# Editing a nanobody against human CPXM1

Our target is from human probable carboxypeptidase X1 (CPXM1), with this sequence: TGCPPLGLESLRVSDSRLEASSSQSFGLGPHRGRLNIQSGLEDGDLYDGAWCAEEQDADPWFQVDAGHPTRFSGVITQGRNSVWRYDWVTSYKVQFSNDSRTWWGSRNHSSGMDAVFPANSDPETPVLNLLPEPQVARFIRLLPQTWLQGGAPCLRAEILAC

Our starting binder is this nanobody: EVQLLESGGGEVQPGGSLRLSCAASGFTFSNYAISWYRQAPGKQREWVSTIYTGGKTNYAESVKGRFTISRDNAKNTLYLQMSSLRAEDTAVYYCARHDYTSGWSAYDYWGQGTLVTVKP

All the structures and outcomes we discuss are computed, and none has been measured in an experiment. Residues are numbered sequentially along each chain, without an antibody numbering scheme.

The site is made of target loops. One, from Ser82 to Tyr86, offers backbone groups for hydrogen bonding along with the side chains of Val83, Trp84, Arg85 and Tyr86. Another carries the acidic Asp43 and Asp48.

At the start, binder Asn31 and Ala33, in CDR1, pair backbone to backbone with target Tyr86 and Trp84, while binder Tyr32 rests on Arg85. From CDR2, Tyr52 and Thr53 gather around target Val83. From CDR3, His98 and Tyr100 touch target Trp84, Asp99 forms a salt bridge with target Arg85, and Ser105 hydrogen-bonds to target Asp43.

A script chooses the edits. Each candidate is built on the best design so far, which we call the baseline, and is compared with it.

## 1. Thr53→His

We begin in CDR2 with Thr53→His, and the modelled interaction gets much weaker. Threonine hydrogen-bonds to the backbone of target Ser82 and Val83 and fits against Val83, Arg85 and Tyr86. With histidine, the binder cannot be placed reliably, so we have no new contacts to trust. Probably the larger ring cannot reproduce what a small hydroxyl does so close to the target's main chain. We keep threonine.

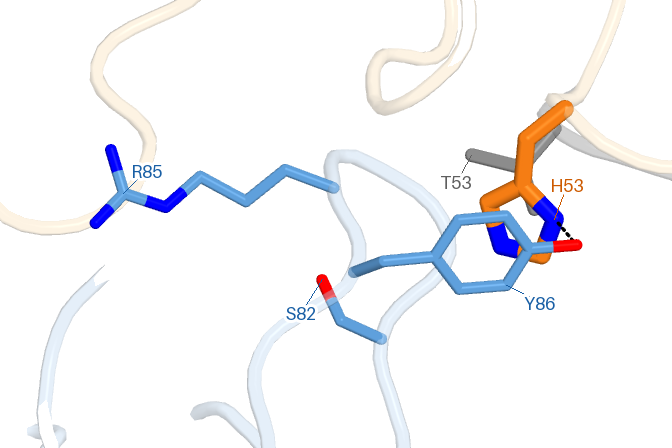
Thr53→His beside target Ser82, Arg85 and Tyr86, with the old binder laid onto the new pose, the old side chain gray, the new one orange and the target's residues blue. These views use one predicted model apiece and draw its polar contacts as dashes; some don't hold up in repeat predictions, and the text doesn't count them.

## 2. Ala106→Lys

Ala106→Lys, in CDR3, comes out ahead in the prediction. Neither the small alanine nor the long, positive lysine keeps a lasting contact with the target, so the contacts do not explain the gain. Lys106 joins the baseline.

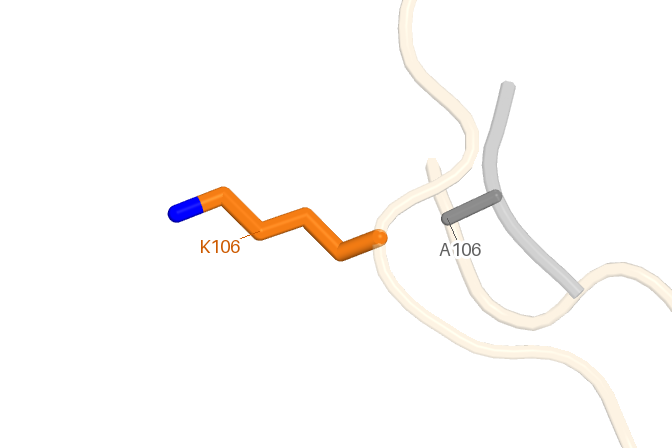
Ala106→Lys, with no target residue near enough to be drawn.

## 3. Ser30→Lys, Asn31→Met, Tyr100→Leu, Gly103→Leu

With Ser30→Lys and Asn31→Met in CDR1, and Tyr100→Leu and Gly103→Leu in CDR3, the modelled interface deteriorates. Position 30 only grazes target Tyr86, before and after. Met31 preserves asparagine's contacts with Tyr86 and adds target Leu148. In place of glancing contacts, Leu100 lies against target Asp43 and Trp84, and Leu103 against target Leu46.

The binder also moves. Its Tyr32 gains a hydrogen bond to the backbone of target Gly150, and its Tyr52 and Asn58 bond to target Asp43, but Thr53 loses its bond to target Ser82. That loss may matter, as may crowding a carboxylate with leucine, though we cannot blame any single edit. Notice that added contacts need not make a better design. The baseline stays.

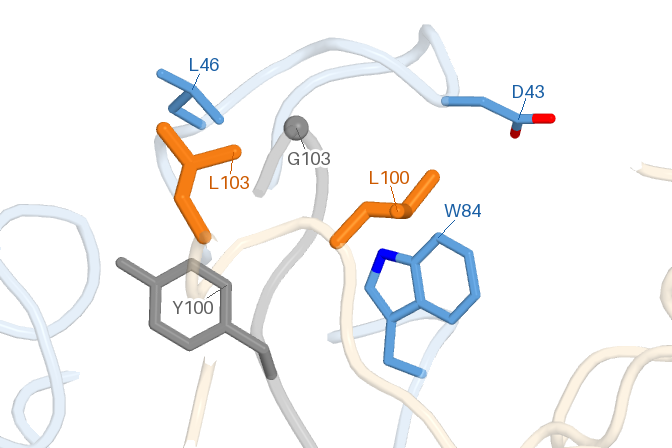
Tyr100→Leu and Gly103→Leu with target Asp43, Leu46 and Trp84.

## 4. Asn31→Asp, Tyr52→Leu, Ser102→Val

This candidate has an edit in each CDR, Asn31→Asp, Tyr52→Leu and Ser102→Val, and it is strongly disfavored by the calculation. In the baseline, Asn31 sits against target Tyr86, Tyr52 covers target Val83 and Trp84, and Ser102 has no regular partner. After the edits, no dependable arrangement of the complex emerges. Losing the aromatic surface at 52 or partly burying a charge at 31 could be responsible, but we cannot separate the effects. We take none of them forward.

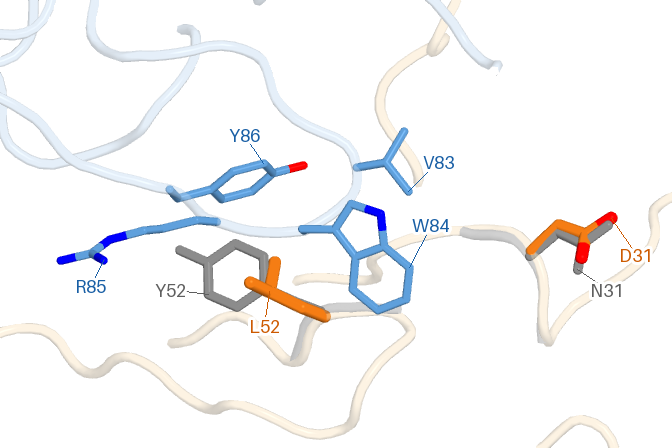
Tyr52→Leu and Asn31→Asp with target Val83, Trp84, Arg85 and Tyr86.

## 5. Thr101→Pro, Trp104→Lys, Lys106→Leu

Within CDR3, Thr101→Pro, Trp104→Lys and Lys106→Leu leave the prediction about level. Thr101 brushes target Ser25 and Leu28, whereas proline settles against target Trp84. Lys104 gives up tryptophan's faint touch on target Asp43, and position 106 remains unengaged. The binder's placement changes too, costing Thr53 its bond to target Ser82 and its packing against Val83. Gains and losses may cancel, and the baseline is unchanged.

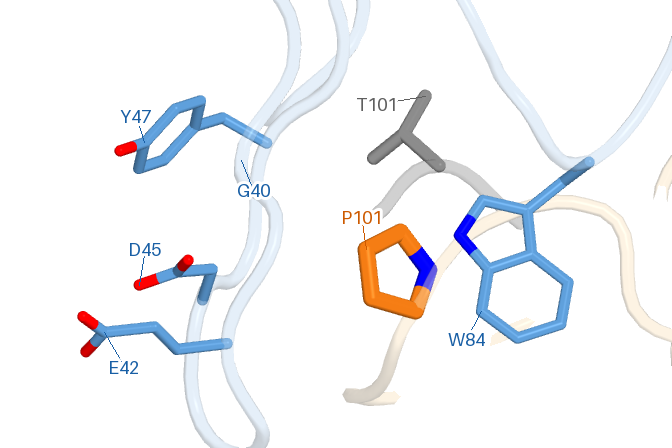
Thr101→Pro with target Glu42, Asp45, Tyr47 and Trp84.

## 6. Asn31→His, Thr50→Arg, Thr101→Pro, Ser102→Arg, Lys106→Ala

Now take Asn31→His in CDR1, Thr50→Arg in CDR2, and Thr101→Pro, Ser102→Arg and Lys106→Ala in CDR3. The modelled interface improves.

His31 retains the backbone bond and packing with target Tyr86 and also reaches target Trp88 and Leu148. Where Thr50 has no stable partner, the longer arginine forms a salt bridge with target Asp43 and lies against Trp84. Pro101 also meets Trp84, Arg102 skims target Leu46, and position 106 returns to alanine, still without a partner. As the binder repositions, its Tyr52 gains a hydrogen bond to Asp43.

Charge pairing and broader ring packing are plausible reasons for the gain, although neither is tested alone. All five edits enter the baseline.

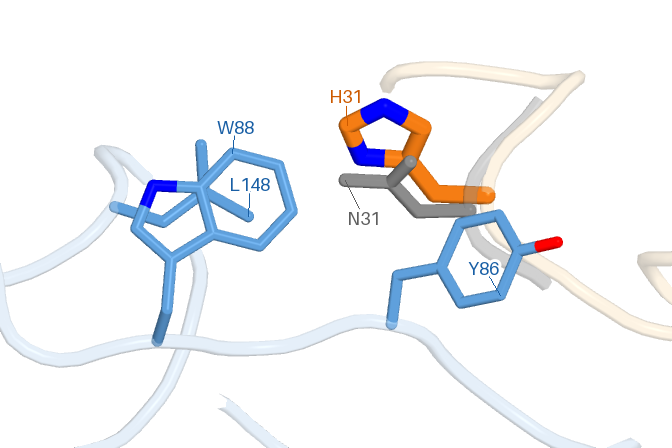
Asn31→His with target Tyr86, Trp88 and Leu148.

## 7. Lys56→Arg

Lys56→Arg, in CDR2, makes little difference to the modelled interaction. Lysine only just reaches target Leu41, while arginine, with the same charge and a broader array of donors, hydrogen-bonds to its backbone. Elsewhere, binder Thr53, Tyr100 and Arg102 gain hydrogen bonds to target Tyr86, Glu55 and Asp43, respectively. These additions bring no clear advantage, so the baseline keeps lysine.

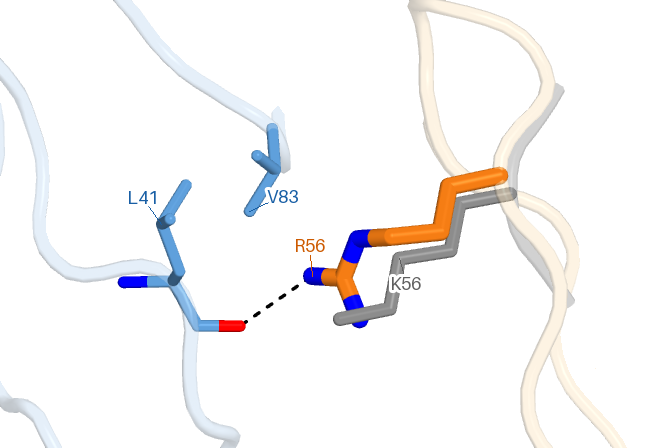
Lys56→Arg with target Leu41 and Val83.

## 8. Asn58→Lys

Nearby in CDR2, Asn58→Lys comes out roughly even with the baseline. Asparagine hardly engages target Asp43, and lysine makes a salt bridge with it. Binder Tyr100 picks up target Gly27, but binder Asp99 ends up near the similarly charged target Asp87. That repulsion, or the cost of taking charged groups out of water, may offset the bridge. The baseline does not move.

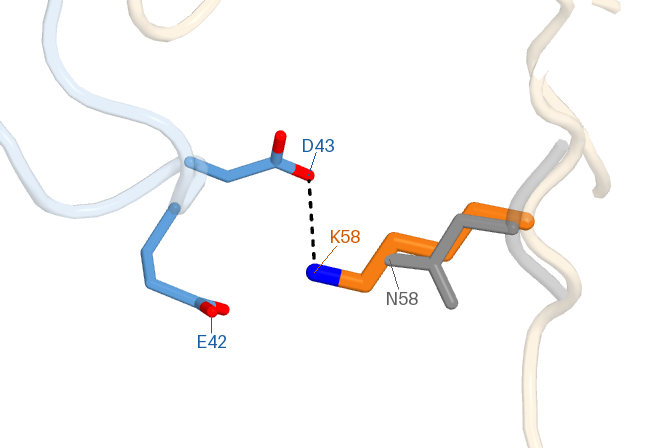
Asn58→Lys with target Glu42 and Asp43.

## 9. Asp99→Glu

Asp99→Glu lengthens an acidic side chain in CDR3, and the calculation shows no real preference. Aspartate makes a salt bridge with target Arg85 but also sits near the negative target Glu55. Glutamate leaves both and merely brushes target Trp84, while binder Tyr100 gains hydrogen bonds to Glu55 and Arg85 and leans on target Arg80. This looks like an even trade, and Asp99 stays.

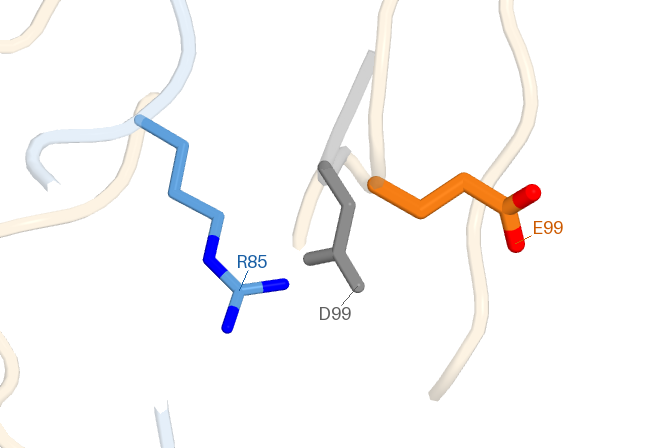
Asp99→Glu with target Arg85.

## 10. Ser105→Asp

After Ser105→Asp, also in CDR3, the modelled interface is about as good as before. By now serine has lost its starting bond to target Asp43, and aspartate finds no partner either. Binder Thr53 gains contacts with target Arg85 and Tyr86, and binder Tyr100 bonds to the backbone of target Asp48, while Asp99 loses its bridge to Arg85. The rearrangements seem to balance, and we leave the edit behind.

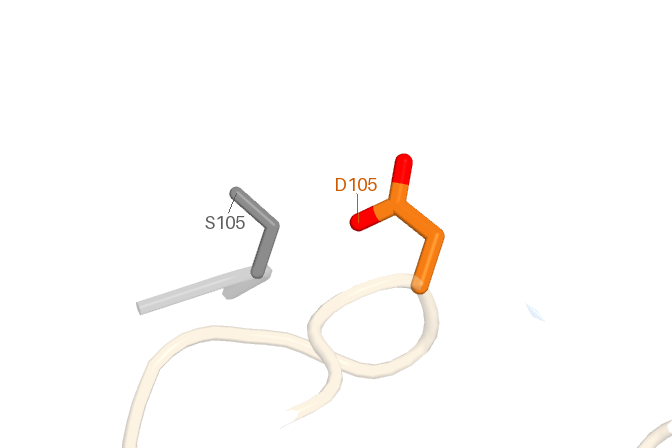
Ser105→Asp, with no target residue close enough to show.

## 11. Lys56→Arg, Asn58→Lys

What about Lys56→Arg and Asn58→Lys together? The modelled interaction gets stronger. Marginal contacts give way to the same ones we see with each edit alone: Arg56 bonds to the backbone of target Leu41, and Lys58 pairs with target Asp43.

Perhaps two small benefits add up, or these neighboring grips on one target loop steady each other. Either way, edits that look neutral separately can count in combination. Both go into the baseline.

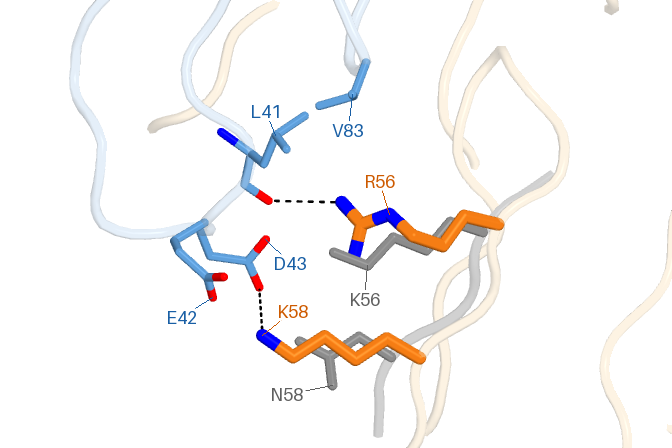
Lys56→Arg and Asn58→Lys with target Leu41, Glu42, Asp43 and Val83.

## 12. Tyr52→Trp, Thr53→Trp, Asp99→Tyr

The candidate with Tyr52→Trp and Thr53→Trp in CDR2 and Asp99→Tyr in CDR3 comes out far behind in the prediction. In the baseline, Tyr52 bonds to target Asp43 and covers Val83 and Trp84, Thr53 holds the backbone of target Ser82 and Val83, and Asp99 scarcely meets target Arg85. With the larger rings, the binder's position becomes too uncertain to interpret. Crowding at 53 would agree with the histidine result, though the other edits may contribute. We discard all three.

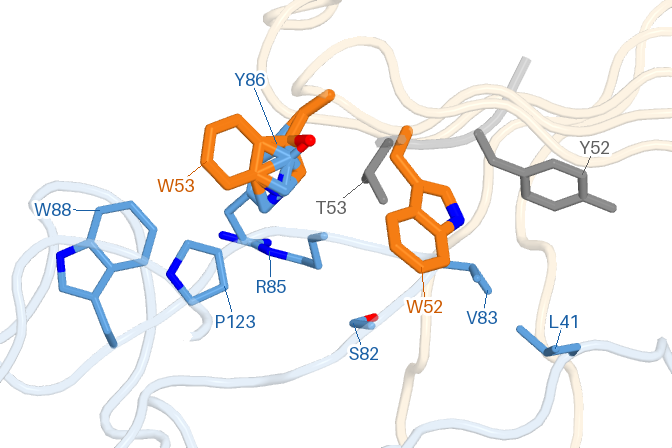
Thr53→Trp and Tyr52→Trp among target residues including Ser82, Val83, Arg85 and Tyr86.

## 13. Trp104→Tyr, Ser105→Asp, Tyr107→Phe

Trp104→Tyr, Ser105→Asp and Tyr107→Phe, all in CDR3, leave the modelled interaction essentially unchanged. None of these positions consistently touches the target in the baseline. Tyr104 now rests on target Asp43, Gly44 and Trp84, and binder Thr53 on target Arg85, while 105 and 107 stay free. The extra packing apparently adds little, and we keep the baseline.

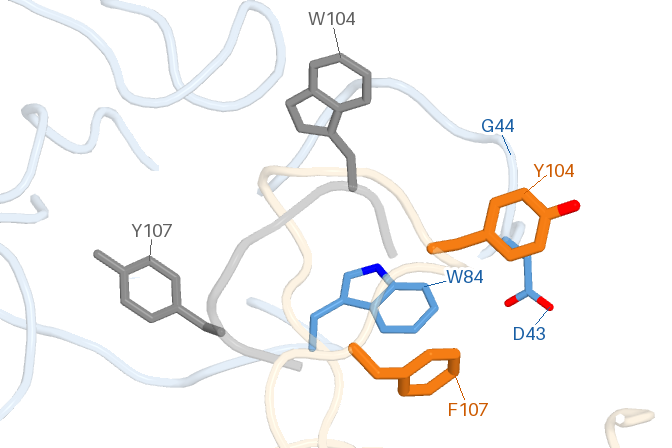
Trp104→Tyr and Tyr107→Phe with target Asp43, Gly44 and Trp84.

## 14. Pro101→Phe

Pro101→Phe, in CDR3, is disfavored by the calculation. Proline has no persistent contact in this baseline, whereas phenylalanine lodges among target Gln24, Leu28, Cys52, Arg85 and Ala152. Binder Lys58, Tyr100 and Trp104 also gain contacts along target Asp43 to Asp45, but His31 loses target Leu148. That loss, or the loss of proline's restraint on the loop, may outweigh the new packing. Proline stays.

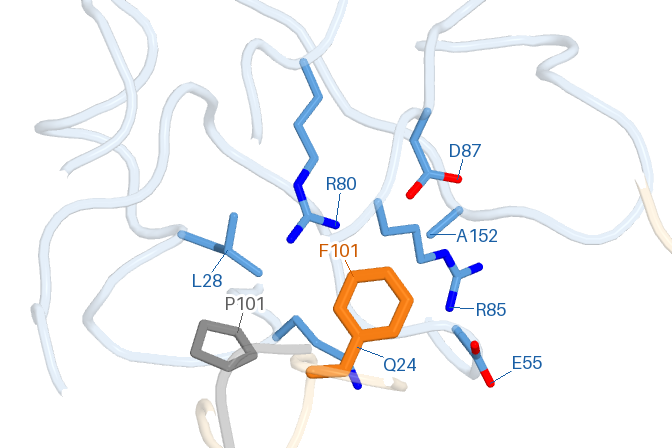
Pro101→Phe among target residues including Gln24, Leu28, Arg85 and Ala152.

## What this target wants from a binder

The best design overall is candidate 11: EVQLLESGGGEVQPGGSLRLSCAASGFTFSHYAISWYRQAPGKQREWVSRIYTGGRTKYAESVKGRFTISRDNAKNTLYLQMSSLRAEDTAVYYCARHDYPRGWSAYDYWGQGTLVTVKP

It differs from the start by Asn31→His, Thr50→Arg, Lys56→Arg, Asn58→Lys, Thr101→Pro and Ser102→Arg. It comes out far ahead of the start in the prediction, with moderate confidence in the modelled interface.

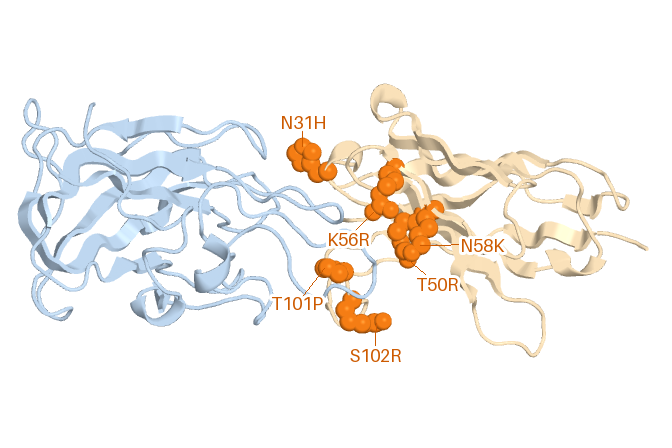
The whole final complex, with the target pale blue, the binder pale orange and the side chains that differ from the start as orange spheres.

The predictions favor a binder that holds the target's Ser82 to Tyr86 loop by its backbone, through binder positions 31, 33 and 53, with a small hydroxyl-bearing threonine at 53. Around those bonds they favor rings: His31 against target Tyr86, Trp88 and Leu148, Tyr32 against target Arg85, and Tyr52 and His98 against target Trp84.

On the neighboring loop, they favor long, positive CDR2 side chains, with Arg50 and Lys58 pairing with target Asp43 and Arg56 reaching the backbone of target Leu41. Arg56 and Lys58 show a benefit only together, and the evidence for His31 and Arg50 comes from a group of edits.

The predictions argue against bulk at 53 and phenylalanine at 101. They also suggest caution in replacing Tyr52, although it is never changed alone. Extra CDR3 packing is no dependable route to a gain, so the calculation favors preserving the close backbone fit and building complementary charge beside it.